# Substitutions in a minibinder against Vibrio acylphosphatase

Target, acylphosphatase from Vibrio: MDRSHRIFLVTGHVQCVGFRYSTRIRAMDLDLTGYAKNLNNGDVEVLAVGNSANIEKLHTWLHKGPDTAIVERVAEQDAAGIKIDDTNSRYFQVL

Starting minibinder: SEGERLFKALIELIKKYVFPTIEEALEAIIKKEGIKETPKELLEKYDADFWEDIQNNIEMRKNQ

Predicted structure:
């Protein structure tokens, strides 16, 4: 299966509710790297790097999130400007 | 997961009570849930991102 990278914008009650922590756990279970980043507007941006099928599994889970979150929308963003580097190809960061 | 369950339980407790510090919230949840770890052990068990979100909830509650 091919490797890829995809970016998702997660909207809802998703900050300060353990969403980034839960996303990292799920990503690590799926052997994905990247990050979950709190944005100033209250959204969370998720970069997922790795096996395409596993990225899709994470994408599906992001619509639910942990019980403490209320996810309203998951929108895929253009990943063309994102550079894959030593950090985001080896770790899943919480930012 | 165990961490997600702890997070949820902590948030529910912080909604009920005002805690001055994360350590006091941990002492309360340890007693309430019968948790075997000490506050120090729990702080070391989970990463800073977990505790950042908990700390933010404590601060938001103080301002309500």
């Amino acid at each position: 299966m091919d490797r890829s990278h995809r970016i998702f914008l997660v909207t809802g009650h998703v900050q300060c509710v353990g969403f980034r922590y839960s996303t990292r756990i799920r990503a690590m279970d799926l052997d994905l790297t990247g990050y979950a980043k709190n944005l100033n507007n209250g959204d969370v941006e998720v970069l997922a790097v790795g096996n395409s099928a596993n990225i899709e599994k994470l994408h599906t889970w992001l619509h639910k999130g942990p019980d403490t979150a209320i996810v309203e929308r998951v929108a895929e963003q253009d990943a063309a400007g994102i550079k894959i580097d030593d950090t985001n190809s080896r770790y899943f960061q919480v930012l | 997961s165990e961490g997600e369950r702890l997070f949820k339980a902590l948030i529910e407790l912080i909604k009920k009570y005002v805690f001055p510090t994360i350590e006091e919230a941990l002492e309360a949840i340890i007693k309430k849930e019968g948790i075997k770890e000490t506050p120090k052990e729990l702080l070391e068990k989970y990463d800073a991102d977990f505790w950042e979100d908990i700390q933010n909830n404590i601060e938001m509650r103080k301002n309500q």

All structures and binding effects described here are computed predictions, not experimental measurements.

## D53L

Per the model, D53L probably lowers affinity for the target sharply. Asp53, in binder helix 4, rests against target Cys16, hydrogen-bonds to the backbone of Gly18 and forms a salt bridge with Arg20. Leucine is similar in size but can make neither polar interaction, which likely explains the loss. The mutant cannot be placed reliably on the target, and the starting design remains the parent sequence.

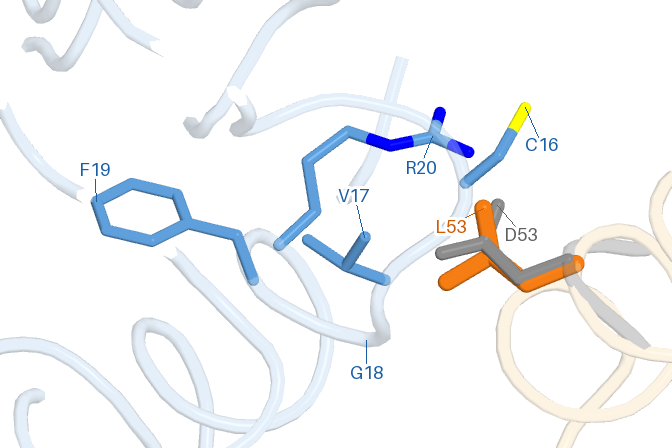
D53L overlaid on the parent pose, with the old side chain in gray, the new one in orange and target Cys16 through Arg20 in blue. Here and below, any dashes link polar atoms that lie close in one sampled model; the discussion ignores those that don't recur across predictions.

## G3L+D53E

G3L+D53E is predicted to leave the binder's hold on the target much looser than that of the parent sequence. Gly3, in binder helix 1, only grazes target Tyr21, and leucine may crowd that spot. Glutamate keeps the charge of binder Asp53, but its extra methylene could misalign the carboxylate with target Gly18 and Arg20. No dependable complex emerges, and the two effects cannot be separated.

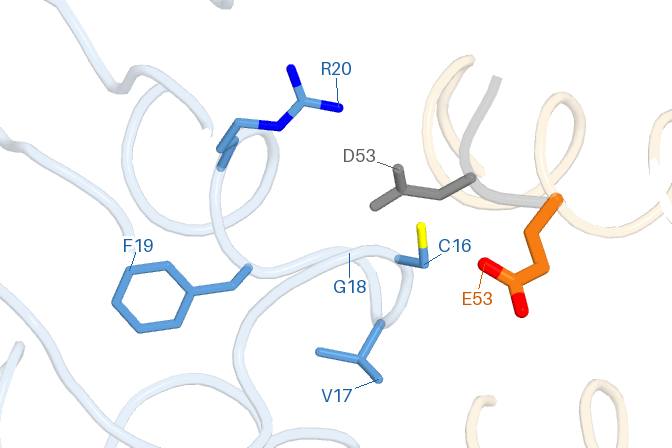
D53E beside target Cys16 through Arg20.

## F7I+D47N

Applied to the parent sequence, F7I+D47N strongly disfavors predicted binding. Phe7, in binder helix 1, lies against target Val17, Gly18 and Thr68, a surface that the shorter, branched isoleucine may cover poorly. Asparagine removes the charge with which binder loop residue Asp47 pairs with target Arg24. The mutant's placement is uncertain, and the result does not show that both changes are harmful.

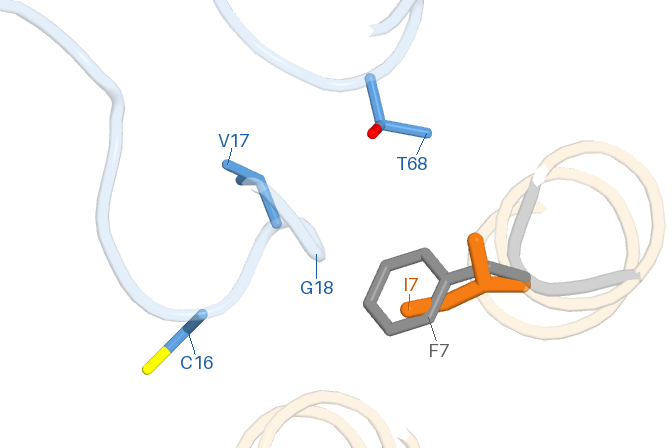
F7I overlaid on the parent pose near target Cys16, Val17, Gly18 and Thr68.

## F50M

Swapping in F50M is expected to make the design a much weaker binder. Phe50, in binder helix 4, sits against target Tyr21, whereas the methionine mutant finds no well-defined bound arrangement. Because methionine is also nonpolar, the loss suggests that this contact depends on a flat, rigid ring as well as on hydrophobicity.

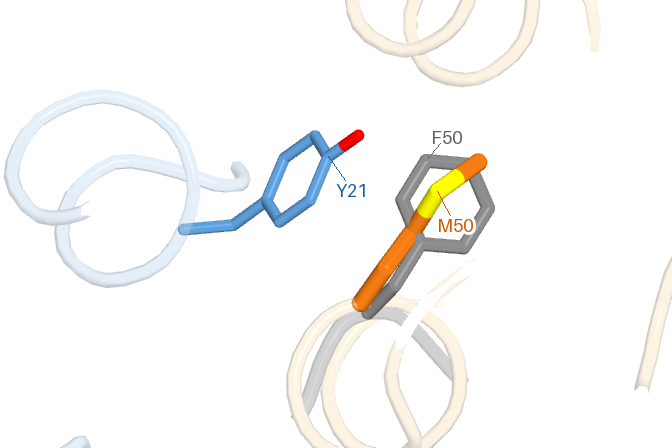
F50M next to target Tyr21.

## G3M+N57I

Modeled in this case is G3M+N57I, and it appears to impair binding severely. Asn57, in binder helix 4, hydrogen-bonds to the backbone of target Cys16, which an isoleucine side chain cannot do. Methionine adds bulk where binder Gly3 brushes target Tyr21. Either change could account for the lack of a credible complex.

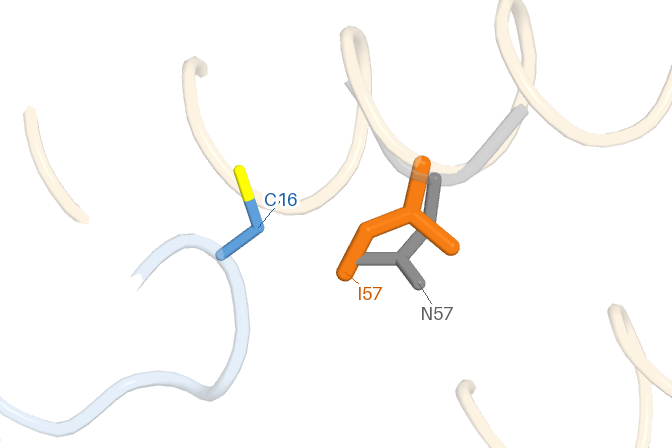
N57I overlaid on the parent pose beside target Cys16.

## D49Q+F50L

It would seem from the model that D49Q+F50L leaves affinity far lower. Asp49, in binder helix 4, forms a salt bridge with target Arg24 and touches Val94, and glutamine neutralizes it. Leucine removes the binder ring that meets target Tyr21. The new contacts are unresolved, but F50M suggests that losing this ring could be damaging enough by itself.

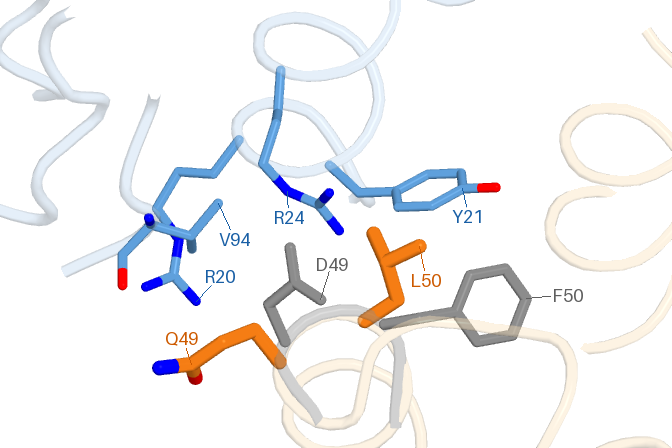
D49Q+F50L overlaid on the parent pose with target Arg20, Tyr21, Arg24 and Val94.

## E4L+D47K

Per the model, E4L+D47K probably causes a large drop in affinity. Glu4, in binder helix 1, touches and hydrogen-bonds to target Ser22, and leucine has no polar group to keep that bond. Lysine at binder position 47 would put a positive charge near target Arg24. A lost hydrogen bond and charge repulsion are both plausible causes, though no trustworthy pose is available to check them.

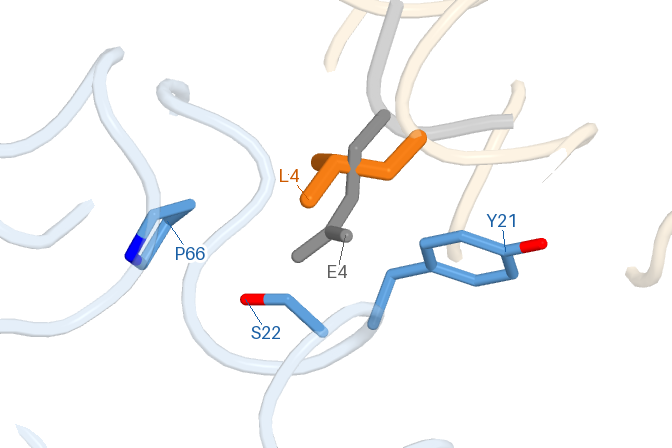
E4L near target Tyr21, Ser22 and Pro66.

## D49W+D53L

D49W+D53L leaves the binder's computed hold on the target far looser. The pair removes the helix 4 carboxylates that face target Arg24 and Arg20 and introduces a bulky indole, and the mutant has no settled position on the target. D53L is already very damaging alone, so little can be inferred about tryptophan at binder position 49.

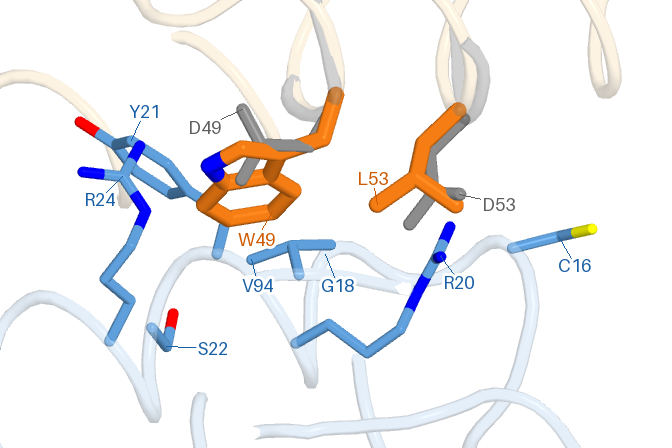
D49W+D53L overlaid on the parent pose among target residues including Cys16, Gly18, Arg20, Arg24 and Val94.

## L6F+E33Y

Applied to the parent sequence, L6F+E33Y favors binding in the model. Binder positions 6, in helix 1, and 33, in helix 2, make no persistent contact with the target before or after substitution, so the contacts do not explain the gain. An effect on the binder's own fold is possible, but neither substitution can be credited individually. Both enter the parent sequence.

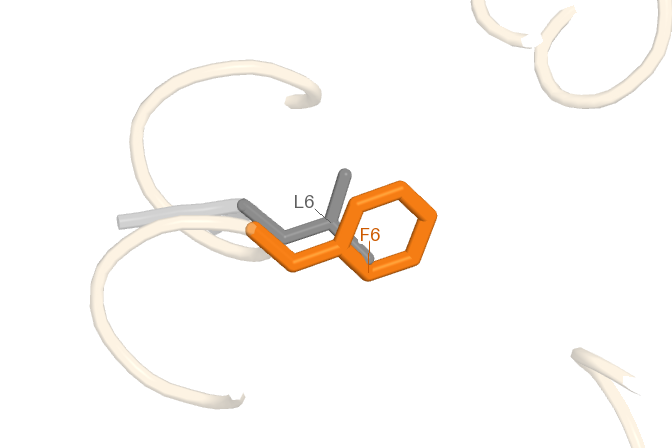
L6F, with no target residue near enough to be shown.

## E4Q+F50V

Swapping in E4Q+F50V is predicted to give a much weaker binder. In the updated parent sequence, Glu4 forms a salt bridge with target Arg26 in addition to its Ser22 contacts. Glutamine could keep a hydrogen bond but not the charge pairing. Valine at binder position 50 offers target Tyr21 much less surface than phenylalanine does. The bound geometry is unclear, and the loss of the ring may mask any effect of E4Q.

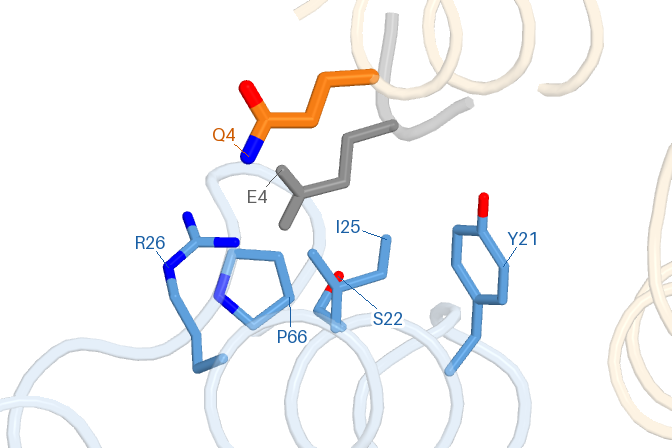
E4Q overlaid on the parent pose with target Tyr21, Ser22, Ile25, Arg26 and Pro66.

## F7W+N57E

The mutant modeled here is F7W+N57E, and it appears to impair binding greatly. Tryptophan may be too large for the place that binder Phe7 occupies against target Val17 and Gly18. Glutamate is longer than binder Asn57 and lacks its amide donor, so the hydrogen bond to the target Cys16 backbone may be lost. Both explanations are tentative, since the changes come together and yield no reliable pose.

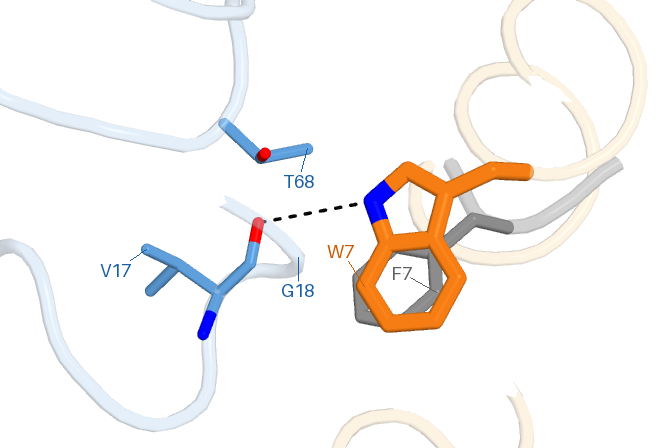
F7W near target Val17, Gly18 and Thr68.

## N56Y

It would seem that N56Y leaves predicted affinity higher. Asn56, in binder helix 4, leans on target Cys16, and Tyr56 keeps the same partner. The broad aromatic ring probably suits the polarizable, fairly nonpolar cysteine better than a small amide does. N56Y joins L6F+E33Y in the parent sequence.

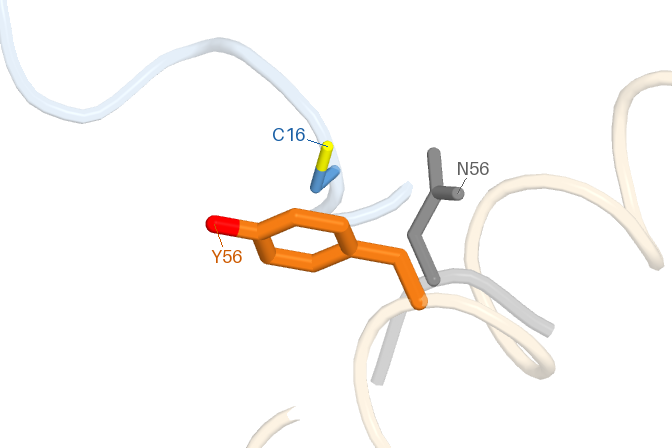
N56Y beside target Cys16.

## D53L+N57Q

Per the model, D53L+N57Q probably lowers affinity steeply. Leucine again removes the polar links from binder Asp53 to target Gly18 and Arg20, while glutamine lengthens the side chain that reaches the target Cys16 backbone. No convincing complex forms, even with binder Tyr56 present. D53L could explain this alone, leaving the effect of N57Q unknown.

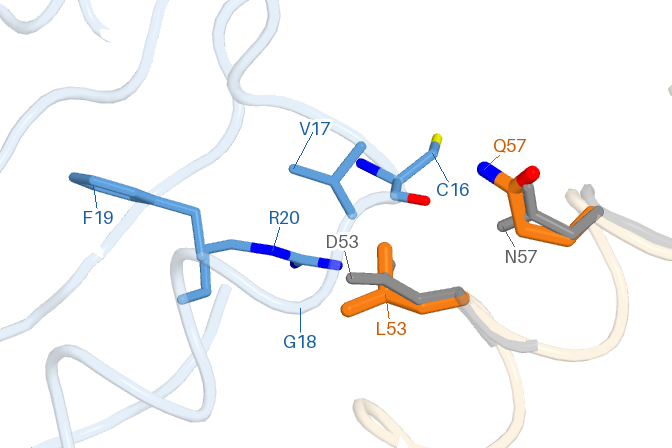
D53L+N57Q overlaid on the parent pose with target Cys16 through Arg20.

## P20K+D47P

P20K+D47P is predicted to leave the binder's hold on the target much tighter. Binder loop position 20 has no lasting target contact as either proline or lysine. At binder position 47, the salt bridge from aspartate to target Arg24 gives way to contact between proline and target Tyr21. Proline rings sit well against aromatic side chains and can stiffen a loop, which may outweigh the lost charge pair, although a contribution from P20K cannot be excluded. Both substitutions are carried forward.

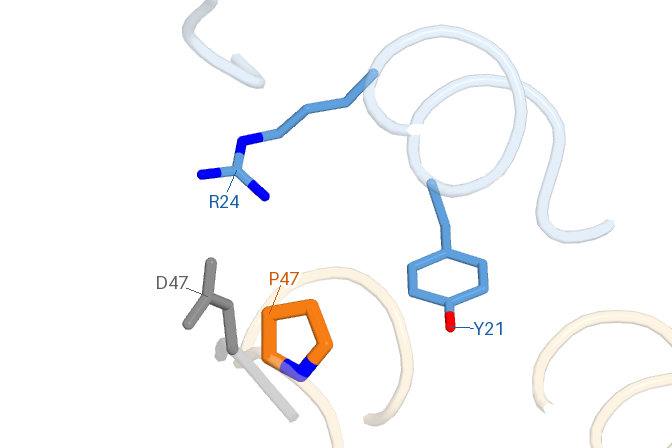
D47P with target Tyr21 and Arg24.

## G3F+F7E

Applied to the parent sequence, G3F+F7E heavily disfavors modeled binding. Glutamate puts a charge where binder Phe7 covers target Val17, Gly18 and Thr68, none of which offers a countercharge. Phenylalanine at binder position 3 may collide with target Tyr21. The mutant cannot be positioned with confidence, and either substitution may be responsible.

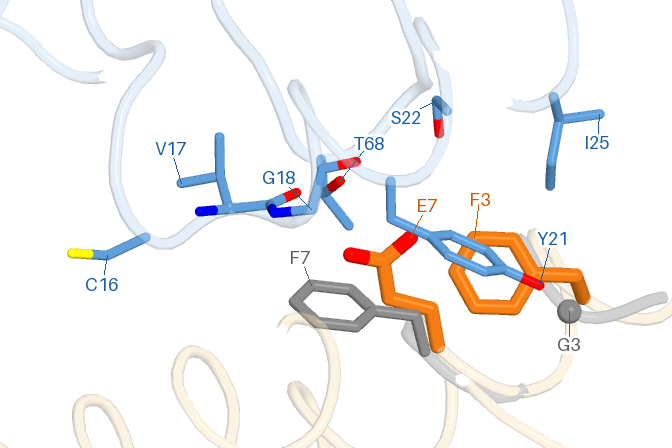
G3F+F7E overlaid on the parent pose among target residues including Val17, Gly18, Tyr21 and Thr68.

## D53T

Swapping in D53T is expected to leave a far weaker binder. Threonine can form hydrogen bonds, but it is neutral and branched and cannot replace the salt bridge from binder Asp53 to target Arg20. No clear binding mode results, suggesting that polarity alone is insufficient beside target Cys16 and Gly18. The parent sequence is retained.

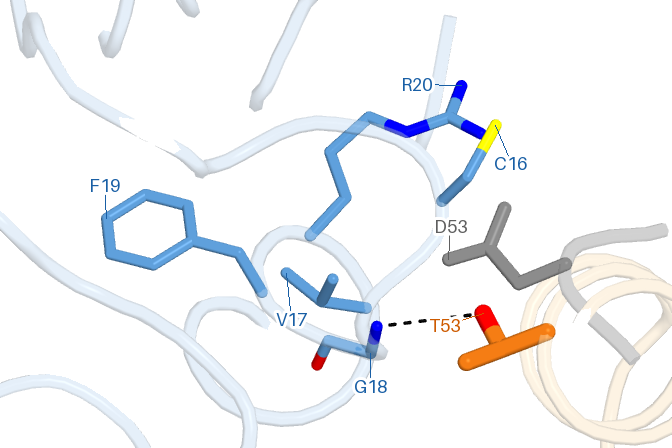
D53T beside target Cys16 through Arg20.

## L6F+P20K+E33Y+D47P+N56Y

The best design overall combines these substitutions and is predicted to bind far better than the starting minibinder.

Final sequence: SEGERFFKALIELIKKYVFKTIEEALEAIIKKYGIKETPKELLEKYPADFWEDIQYNIEMRKNQ

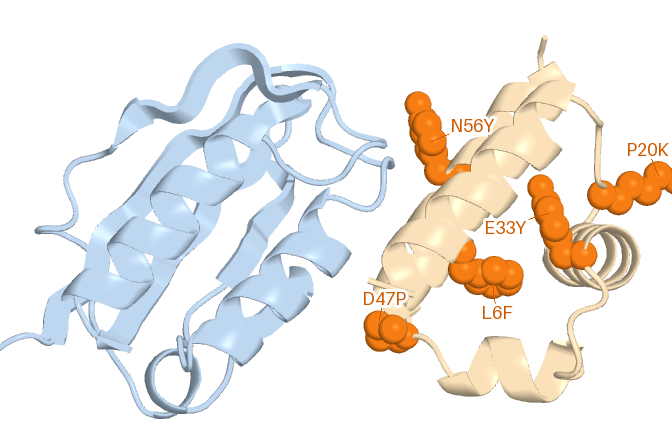
The final complex, with the target in pale blue, the binder in pale orange and side chains that differ from the start as orange spheres.

The predictions favor a binder whose helix 4 closely matches the target segment from Cys16 to Arg20. Binder Asp53 is central, apparently because a short carboxylate can engage both the Gly18 backbone and Arg20. Around it, binder Asn57 hydrogen-bonds to the target Cys16 backbone, tyrosine is preferred to asparagine at position 56, and Glu52, which is not varied, also pairs with target Arg20.

Target Tyr21 appears to favor rings, supplied by binder Phe50, Pro47 and the unvaried Tyr46. Salt bridges to target Arg24 seem dispensable: the final design has none, and its Asp49 instead hydrogen-bonds to the target Tyr21 backbone while touching Val94. From helix 1, binder Phe7 covers target Val17, Gly18 and Thr68, binder Glu4 hydrogen-bonds to target Ser22, and binder Lys8 pairs with target Asp67.

The predictions argue most directly against leucine or threonine at binder position 53 and methionine at position 50. Enlarging binder Gly3 or replacing Glu4, Phe7, Asp49 or Asn57 also looks risky, although that evidence comes only from paired substitutions.